A lone lysine stands among the alanines of a helix on the target, a head decoration protein. That helix and the neighbouring loops form the site for a 73-residue minibinder.

Target sequence: MAILNETRGTANFLVSEANGMYRSRDAVTVAAGAAPGLTAGTILGKLTSGGNYVAYAPGGSDGSQTIAGILWEAAVGTVRKTVVTRDAEVNGAHLIYQSGADATAKATANAALKALGIIVR

Starting binder: SEKERLQEERHEEVIEMLPPEYRKIMRKALKEVRKYKKQGDEKKIEEVVKKYTPKLSPETRSVLFAIVNHIQQ

Predicted starting complex, target first:
Amino acid sequence: MAILNETRGTANFLVSEANGMYRSRDAVTVAAGAAPGLTAGTILGKLTSGGNYVAYAPGGSDGSQTIAGILWEAAVGTVRKTVVTRDAEVNGAHLIYQSGADATAKATANAALKALGIIVR
Amino acid sequence: SEKERLQEERHEEVIEMLPPEYRKIMRKALKEVRKYKKQGDEKKIEEVVKKYTPKLSPETRSVLFAIVNHIQQ
């Protein structure tokens, strides 16, 4: 059972947003795949072609390797969803990192999020 | 400018979060990116990113991409 399945399914990773709370979020197309798809807190990359958001996959070449935000709420299939893309603080315990991430890989992903203005606490 | 100083301060904080073996490489890459940003040369920025990408782990490449996107905004 993933940690996020033990909490509320929408934005429970979020600690705070910058003033003007909706400035940290974008409505984007998420390609979450077949059920059960992706859950809130999933770190996302943005595909170079088409701009769809997918699960972050370091080592890819299609754009999924470039961290671009955090999924706000669960998604299945290809759907329009809210994604946190900037200027927020989040609880790292509620994030879903790439498969197999050790502590160093998580800290490095957190550095990429900080470069976007997303602070992991 | 103050805006540029704050941006560079954030990037240095980000670099300090990286594994030690990638910090100097990242600083070099960013110095080159900022040089070509001042010239408005996006093609050279892409070349810098391609030059430094093989020197970084897959995870650390995501940090380079994020910082470069931030610089270009």
């Amino acid at each position: 059972m993933a940690i996020l399945n033990e909490t509320r399914g929408t934005a429970n990773f979020l600690v705070s947003e910058a003033n003007g709370m909706y400035r940290s979020r974008d409505a984007v197309t998420v390609a979450a795949g077949a059920a059960p798809g992706l859950t809130a807190g999933t770190i996302l990359g943005k595909l170079t072609s088409g701009g769809n958001y997918v699960a972050y996959a370091p080592g890819g070449s299609d754009g999924s390797q470039t961290i671009a935000g955090i999924l706000w709420e669960a998604a299945v299939g290809t759907v329009r969803k809210t994604v946190v893309t900037r200027d927020a603080e989040v609880n790292g315990a509620h994030l879903i990192y790439q498969s197999g991430a050790d502590a160093t890989a998580k800290a490095t992903a957190n550095a990429a999020l900080k470069a976007l203005g997303i602070i992991v606490r | 400018s103050e805006k540029e100083r704050l941006q560079e301060e954030r990037h240095e904080e980000v670099i300090e979060m990286l594994p030690p073996e990638y910090r100097k490489i990242m600083r070099k890459a960013l110095k080159e990116v900022r040089k070509y940003k001042k010239q408005g040369d996006e093609k050279k920025i892409e070349e810098v990113v391609k030059k430094y990408t093989p020197k970084l782990s897959p995870e650390t490449r995501s940090v380079l991409f994020a910082i470069v996107n931030h610089i270009q905004q």

All structures and binding outcomes here are computed, not measured in the lab. The binder's helix 1 meets target Asn110, Ala111, Lys114 and Ala115, while its helix 4 spans the target's helix and loops. Each step changes the running best and is compared with it. Changed residues always belong to the binder, and their contact partners to the target.

Problem. In helix 1, Val14 packs against Ala111, Lys114 and Ala115; in helix 4, Ile67 grazes Ala115. Is p.Val14Ile/p.Ile67Glu predicted to gain affinity?

Solution. No, predicted affinity falls sharply, and no reliable pose emerges. Isoleucine adds only a methyl group, so the likelier liability is glutamate's charge beside a nonpolar alanine.

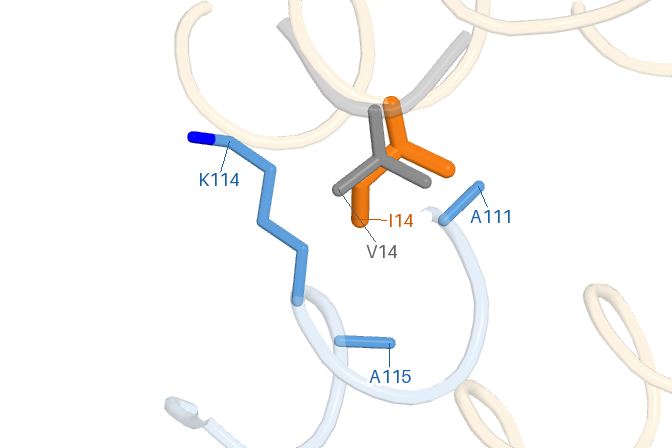
The p.Val14Ile change by target Ala111, Lys114 and Ala115, with the old side chain gray, the new one orange and target residues blue. Throughout, dashed lines are the polar contacts of just the one model drawn; the description keeps to bonds found in a majority of the models.

Problem. Met17, a turn beyond Val14, rests on Asn110, Ala111 and Lys114. How does p.Val14Ile/p.Met17Glu affect the computed favourability of binding?

Solution. It goes down steeply, leaving the pose uncertain. Glutamate probably cannot replace methionine's hydrophobic cover, even with a lysine nearby.

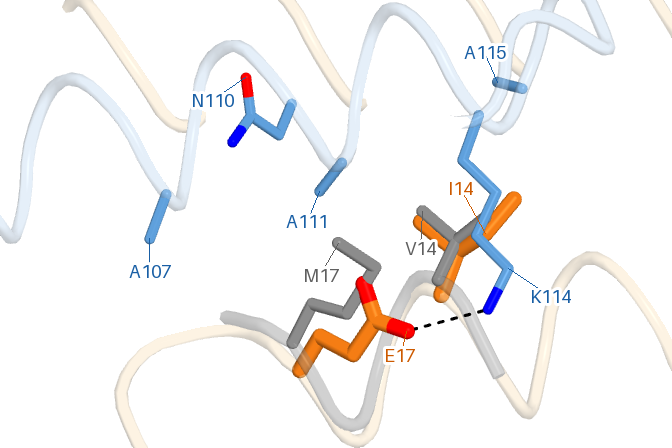
The p.Val14Ile/p.Met17Glu changes near target Asn110, Ala111 and Lys114.

Problem. In helix 1, Leu6 has no stable partner and Arg10 skims the stretch from Lys114 to Gly117. What is the predicted binding consequence of p.Leu6Arg/p.Arg10His?

Solution. Enhanced binding, and this becomes the running best. His10 packs on Lys114 and hydrogen-bonds to its backbone, while Arg6 stays out of contact. Histidine plausibly fits more closely and avoids charge repulsion, though neither change is tested alone.

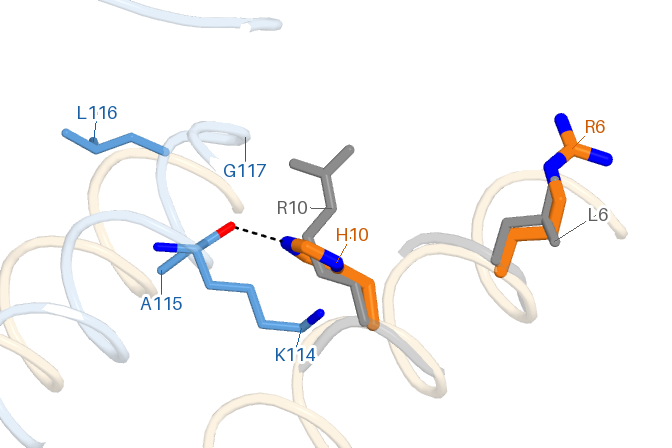
The p.Leu6Arg/p.Arg10His changes, with target Lys114 through Gly117.

Problem. Val14 still lies on Ala111, Lys114 and Ala115. In helix 4, Thr60 brushes Thr108, and Phe65 packs on target Gln65 and Thr66. Does p.Val14Ile/p.Thr60Val/p.Phe65Arg raise modelled affinity?

Solution. Yes, modelled affinity improves, and all three are carried forward. Ile14 and Val60 retain the old contacts, and Arg65 keeps Thr66. Binder Ser62 trades its hydrogen bond with Tyr56 for one to the target's Ile67 backbone, and binder Glu59 leaves Ala105. Fuller packing or a resettled helix 4 may help. Ile14 is evidently tolerated, implicating the glutamates in the earlier losses.

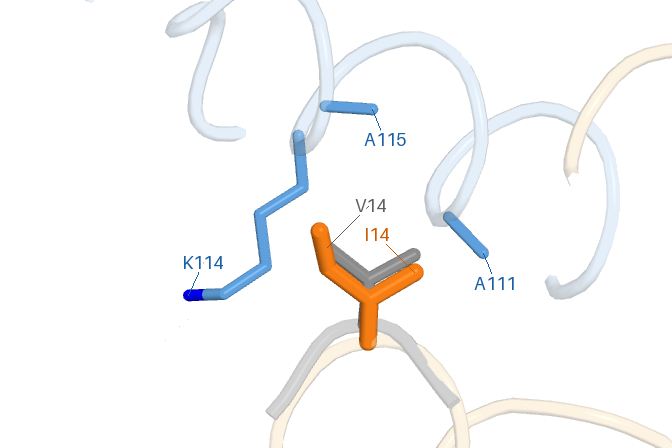
The p.Val14Ile change against target Ala111, Lys114 and Ala115.

Problem. In helix 4, Ala66 now only grazes Ala112 and Ala115, and His70 grazes Ala115. What does p.Ala66Asn/p.His70Arg do to the predicted favourability of binding?

Solution. It goes up, giving a new running best. Asn66 hydrogen-bonds to the backbones of target Ile67 and Ala112 and packs on Leu116. Arg70 forms a salt bridge with Asp87 and bonds to the Leu116 backbone. Satisfying these polar groups seems to outweigh binder Val63 losing Thr108, but the two changes share the credit.

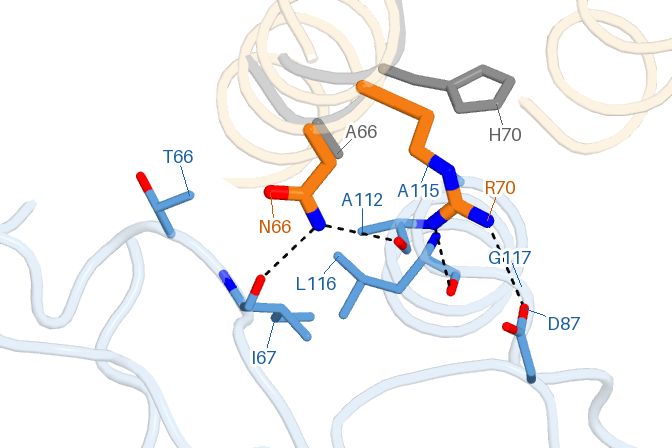
The p.Ala66Asn/p.His70Arg changes among target Ile67, Asp87, Ala112 and Leu116.

Problem. Glu13 forms a salt bridge with Lys114, and Ile14 covers Ala111, Lys114 and Ala115. What follows for computed binding from p.Glu13Pro/p.Ile14Glu?

Solution. Greatly reduced binding, with no dependable pose. Proline removes the bridging charge and may distort helix 1, while glutamate puts a charge on nonpolar surface. Either could suffice.

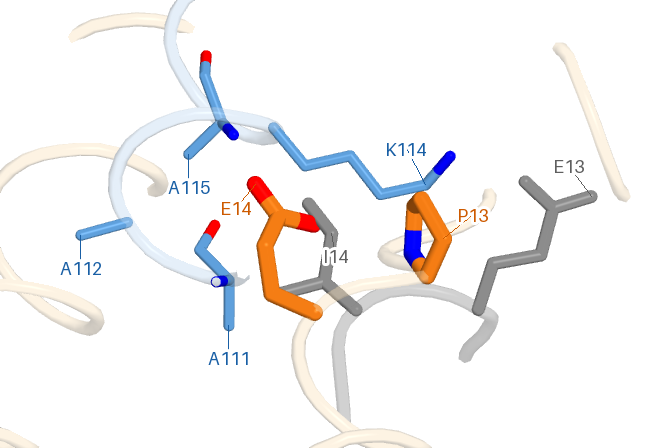
The p.Glu13Pro/p.Ile14Glu changes, overlaid on the earlier pose, by target Ala111, Lys114 and Ala115.

Problem. Along helix 4, Val60 brushes Thr108, Ser62 bonds to the target's Ile67 backbone, and Val63 sits on Ala111 and Ala112. Is p.Val60Tyr/p.Ser62Glu/p.Val63Ile expected to gain affinity?

Solution. No, expected affinity drops heavily, and the binder cannot be placed with confidence. All three side chains grow, perhaps crowding a close-fitting face.

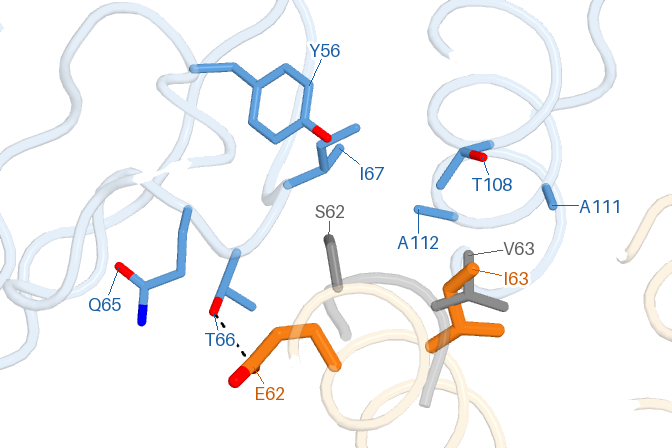
The p.Ser62Glu/p.Val63Ile changes near target Ile67, Ala111 and Ala112.

Problem. With Ser62 still bonded to the target's loop and Val63 on its alanines, how does modelled binding favourability respond to p.Ser62Lys/p.Val63Glu?

Solution. It falls a long way, and the pose is unresolved. Long, charged side chains probably suit neither serine's niche nor valine's nonpolar seat.

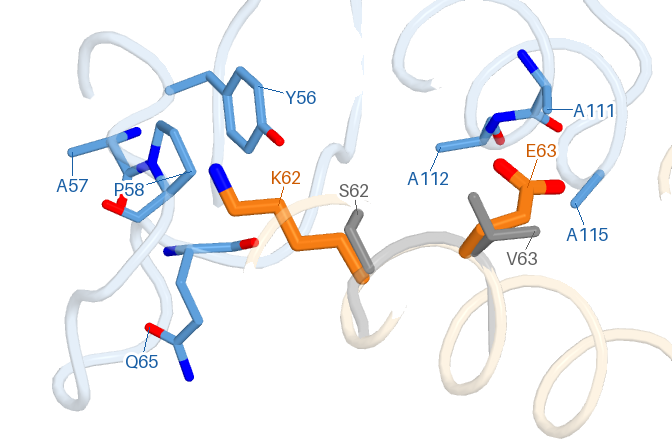
The p.Ser62Lys/p.Val63Glu changes, overlaid on the earlier pose, near target Tyr56, Gln65, Ala111 and Ala112.

Problem. Binder Pro58, in helix 4, packs on target Pro58 and Gly59, while Arg70 engages Asp87 and the Leu116 backbone. What is the predicted binding consequence of p.Pro58Thr/p.Arg70Phe?

Solution. Essentially unaltered binding, so the running best stands. Thr58 preserves proline's contacts, whereas Phe70 merely skims Ala115. Arginine's polar links appear dispensable, perhaps because water competes for them.

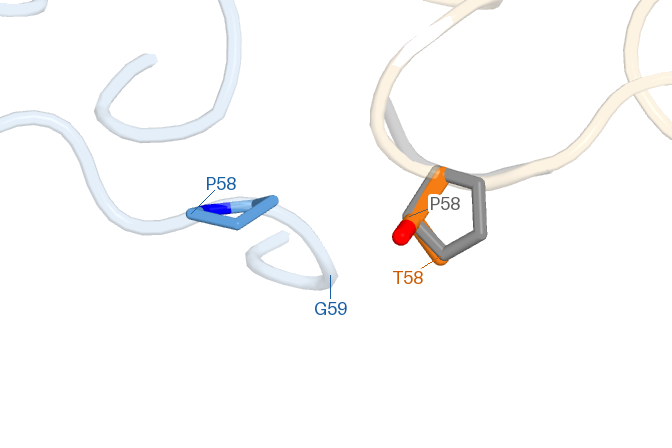
The p.Pro58Thr change opposite target Pro58 and Gly59.

Problem. Leu18, in the loop after helix 1, lightly touches Thr108 and Ala111, and Arg70 bridges to Asp87. Does p.Leu18Phe/p.Arg70Ser increase computed affinity?

Solution. No, computed affinity is much lower. Phe18 packs on Thr108 and Ala111, and Ser70 only grazes Ala115. Binder His10 regains a backbone bond to Lys114, but binder Met17 loses Asn110 and Lys114, and binder Pro19 loses Thr104. Since Arg70 is replaceable, the ring at 18 is the likelier cause, wedging its neighbours away.

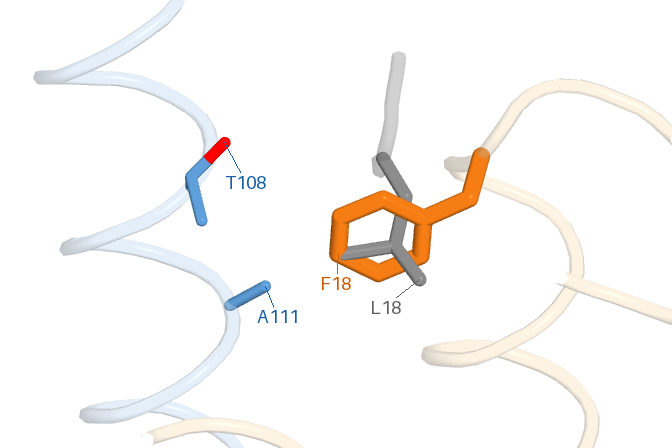
The p.Leu18Phe change beside target Thr108 and Ala111.

Problem. Glu13 pairs with Lys114, and Glu59, in helix 4, packs on target Pro58 and Thr108. How is the predicted favourability of binding affected by p.Glu13Trp/p.Glu59Ser?

Solution. It goes down markedly. Trp13 lies against Lys114 without a salt bridge, Ser59 keeps only Thr108, and the two chains' Pro58 residues part. Losing the charge pair may matter most, although the changes are not separated.

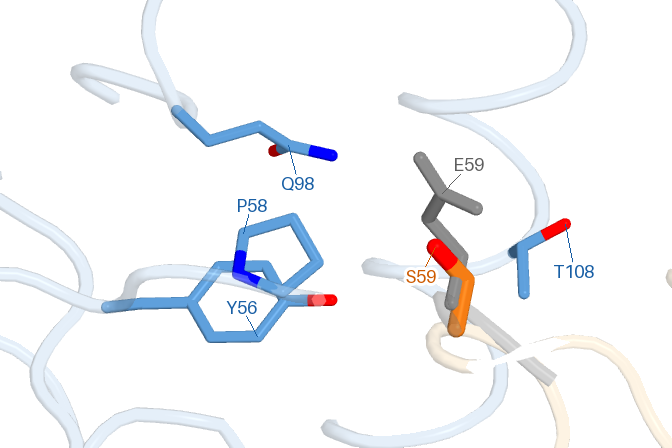
The p.Glu59Ser change near target Tyr56, Pro58 and Thr108.

Problem. Val60 brushes Thr108, Asn66 bonds to the backbones of target Ile67 and Ala112, and Arg70 reaches Asp87. What does p.Val60Thr/p.Asn66Ala/p.Arg70Asn mean for modelled binding?

Solution. Reduced binding. Thr60 still brushes Thr108, and binder Val63 recovers contact there, but Ala66 and Asn70 only skim the target's alanines. Given the tolerance at 70, the missing Asn66 bonds are the leading explanation.

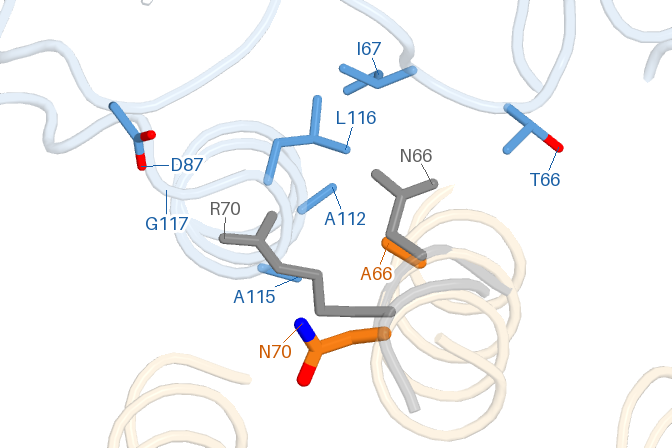
The p.Asn66Ala/p.Arg70Asn changes among target Ile67, Asp87, Ala112 and Leu116.

Problem. Ser62 and Asn66, a helical turn apart, both hydrogen-bond to the target's Ile67 backbone. Is p.Ser62Gly/p.Asn66Gly a predicted gain of affinity?

Solution. No, predicted affinity declines. Gly62 scarcely reaches target Gln65 and Thr66, and Gly66 just grazes Thr66, though binder Glu13 adds packing on Lys114. Glycine removes the side-chain bonds and probably loosens helix 4.

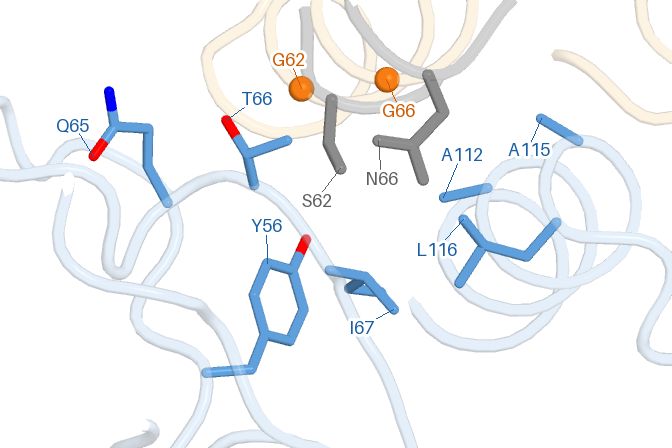
The p.Ser62Gly/p.Asn66Gly changes near target Gln65, Thr66 and Ile67.

Problem. Leu18 lightly touches Thr108 and Ala111, and binder Ile67 grazes Ala115. Which way does p.Leu18Phe/p.Ile67Trp move the computed favourability of binding?

Solution. Far down, with no trustworthy pose. Phe18 again accompanies a large loss, and tryptophan adds more bulk facing the same target helix. There may be room for neither ring.

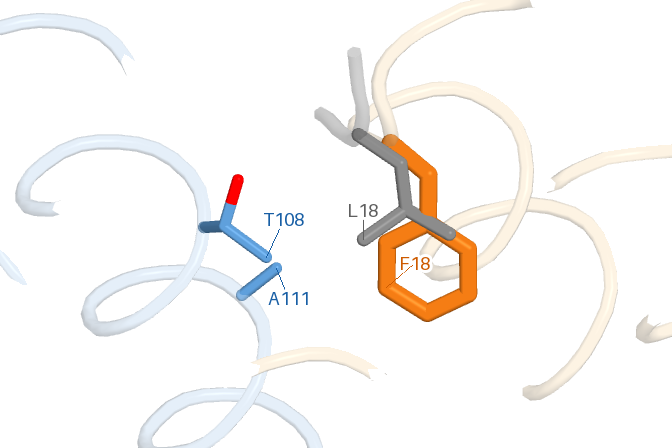
The p.Leu18Phe change facing target Thr108 and Ala111.

Problem. Binder Ile67 sits just within reach of Ala115, and Arg70 links to Asp87 and Leu116. What binding consequence is expected from p.Ile67Leu/p.Arg70Met?

Solution. Binding is about the same, and neither change is kept. Leu67 and Met70 both pack on Ala115. This nonpolar contact may offset arginine's lost bonds, or those bonds may contribute little.

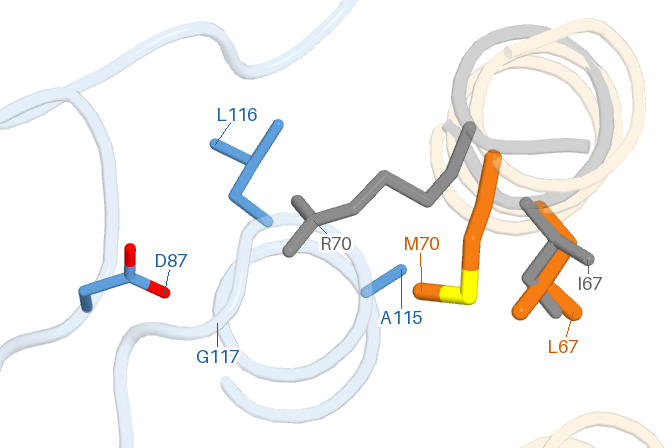
The p.Ile67Leu/p.Arg70Met changes around target Asp87, Ala115 and Leu116.

Problem. Arg65 rests on target Thr66, while Asn66 bonds to the Ile67 and Ala112 backbones and packs on Leu116. Does p.Arg65Gln/p.Asn66Glu improve modelled affinity?

Solution. No, modelled affinity decreases. Binder Gln65 retains Thr66. Glu66 packs on Thr66 and Leu116 and keeps the bond to target Ile67, but loses Ala112. A likely reason is that asparagine's amide both donates and accepts hydrogen bonds, whereas a carboxylate only accepts.

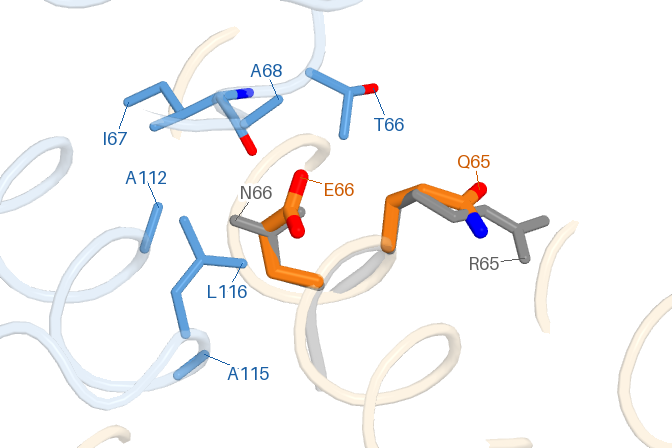
The p.Arg65Gln/p.Asn66Glu changes by target Thr66, Ile67, Ala112 and Leu116.

Problem. Val63 packs on Ala111 and Ala112, and binder Ile67 skims Ala115. How does p.Val63Phe/p.Ile67Thr affect the predicted favourability of binding?

Solution. It drops substantially. Phe63 and Thr67 keep the same partners, and binder Glu59 gains Ala105, but binder His10 loses its packing on Lys114 and binder Ile14 leaves Ala111. The ring may prop helix 1 away, though threonine's polarity could contribute.

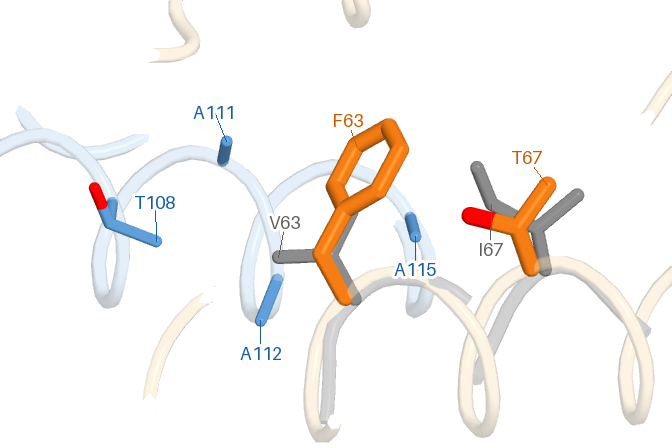
The p.Val63Phe/p.Ile67Thr changes against target Ala111, Ala112 and Ala115.

Problem. Ile14 lies across Ala111, Lys114 and Ala115, with Leu18 at the margin of Thr108 and Ala111. What is the computed binding consequence of p.Ile14His/p.Leu18Gln?

Solution. Severely reduced binding, without a credible pose. Both changes replace aliphatic side chains with polar ones, which the alanines' methyl groups presumably cannot compensate for shedding water.

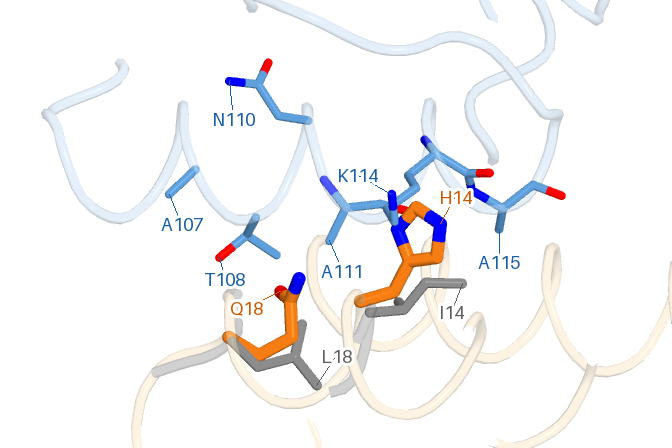
The p.Ile14His/p.Leu18Gln changes, overlaid on the earlier pose, near target Thr108, Ala111 and Ala115.

Problem. Glu46, in helix 3, has no lasting target contact, and Glu59 packs on target Pro58 and Thr108. Is p.Glu46Arg/p.Glu59Asp predicted to gain affinity?

Solution. No, predicted affinity is practically unchanged, and the running best remains. Arg46 stays clear of the target, and the shorter Asp59 keeps Thr108 but loses Pro58, apparently a minor contact.

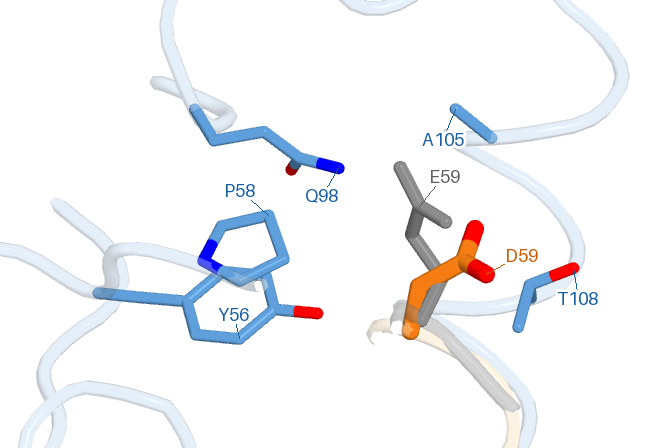
The p.Glu59Asp change near target Pro58 and Thr108.

The overall best carries p.Leu6Arg/p.Arg10His/p.Val14Ile/p.Thr60Val/p.Phe65Arg/p.Ala66Asn/p.His70Arg. It is predicted to bind far better than the starting design, with a confidently modelled interface.

Final binder: SEKERRQEEHHEEIIEMLPPEYRKIMRKALKEVRKYKKQGDEKKIEEVVKKYTPKLSPEVRSVLRNIVNRIQQ

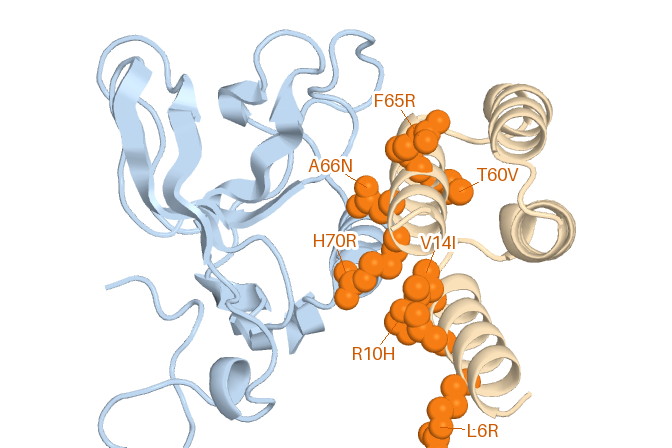
The final complex, with the target pale blue, the binder pale orange and side chains that differ from the start as orange spheres.

The predictions favour nonpolar, non-aromatic side chains over target Ala111, Ala112 and Ala115: binder Ile14, Met17 and Val63, flanked by Leu18 and by isoleucine or leucine at 67. Around target Lys114, they favour an acid at binder position 13 and histidine at 10. Opposite the target's Ile67 backbone, they favour compact hydrogen-bonding side chains, Ser62 and Asn66. Binder positions 58 and 70 allow some latitude, and 59 accepts either acid.

Because changes come in groups, individual effects remain inferences. The predictions argue against charges on the alanine patch, rings at 18, 63 or 67, long charged side chains at 62, and giving up the Lys114 salt bridge or Asn66's backbone bonds.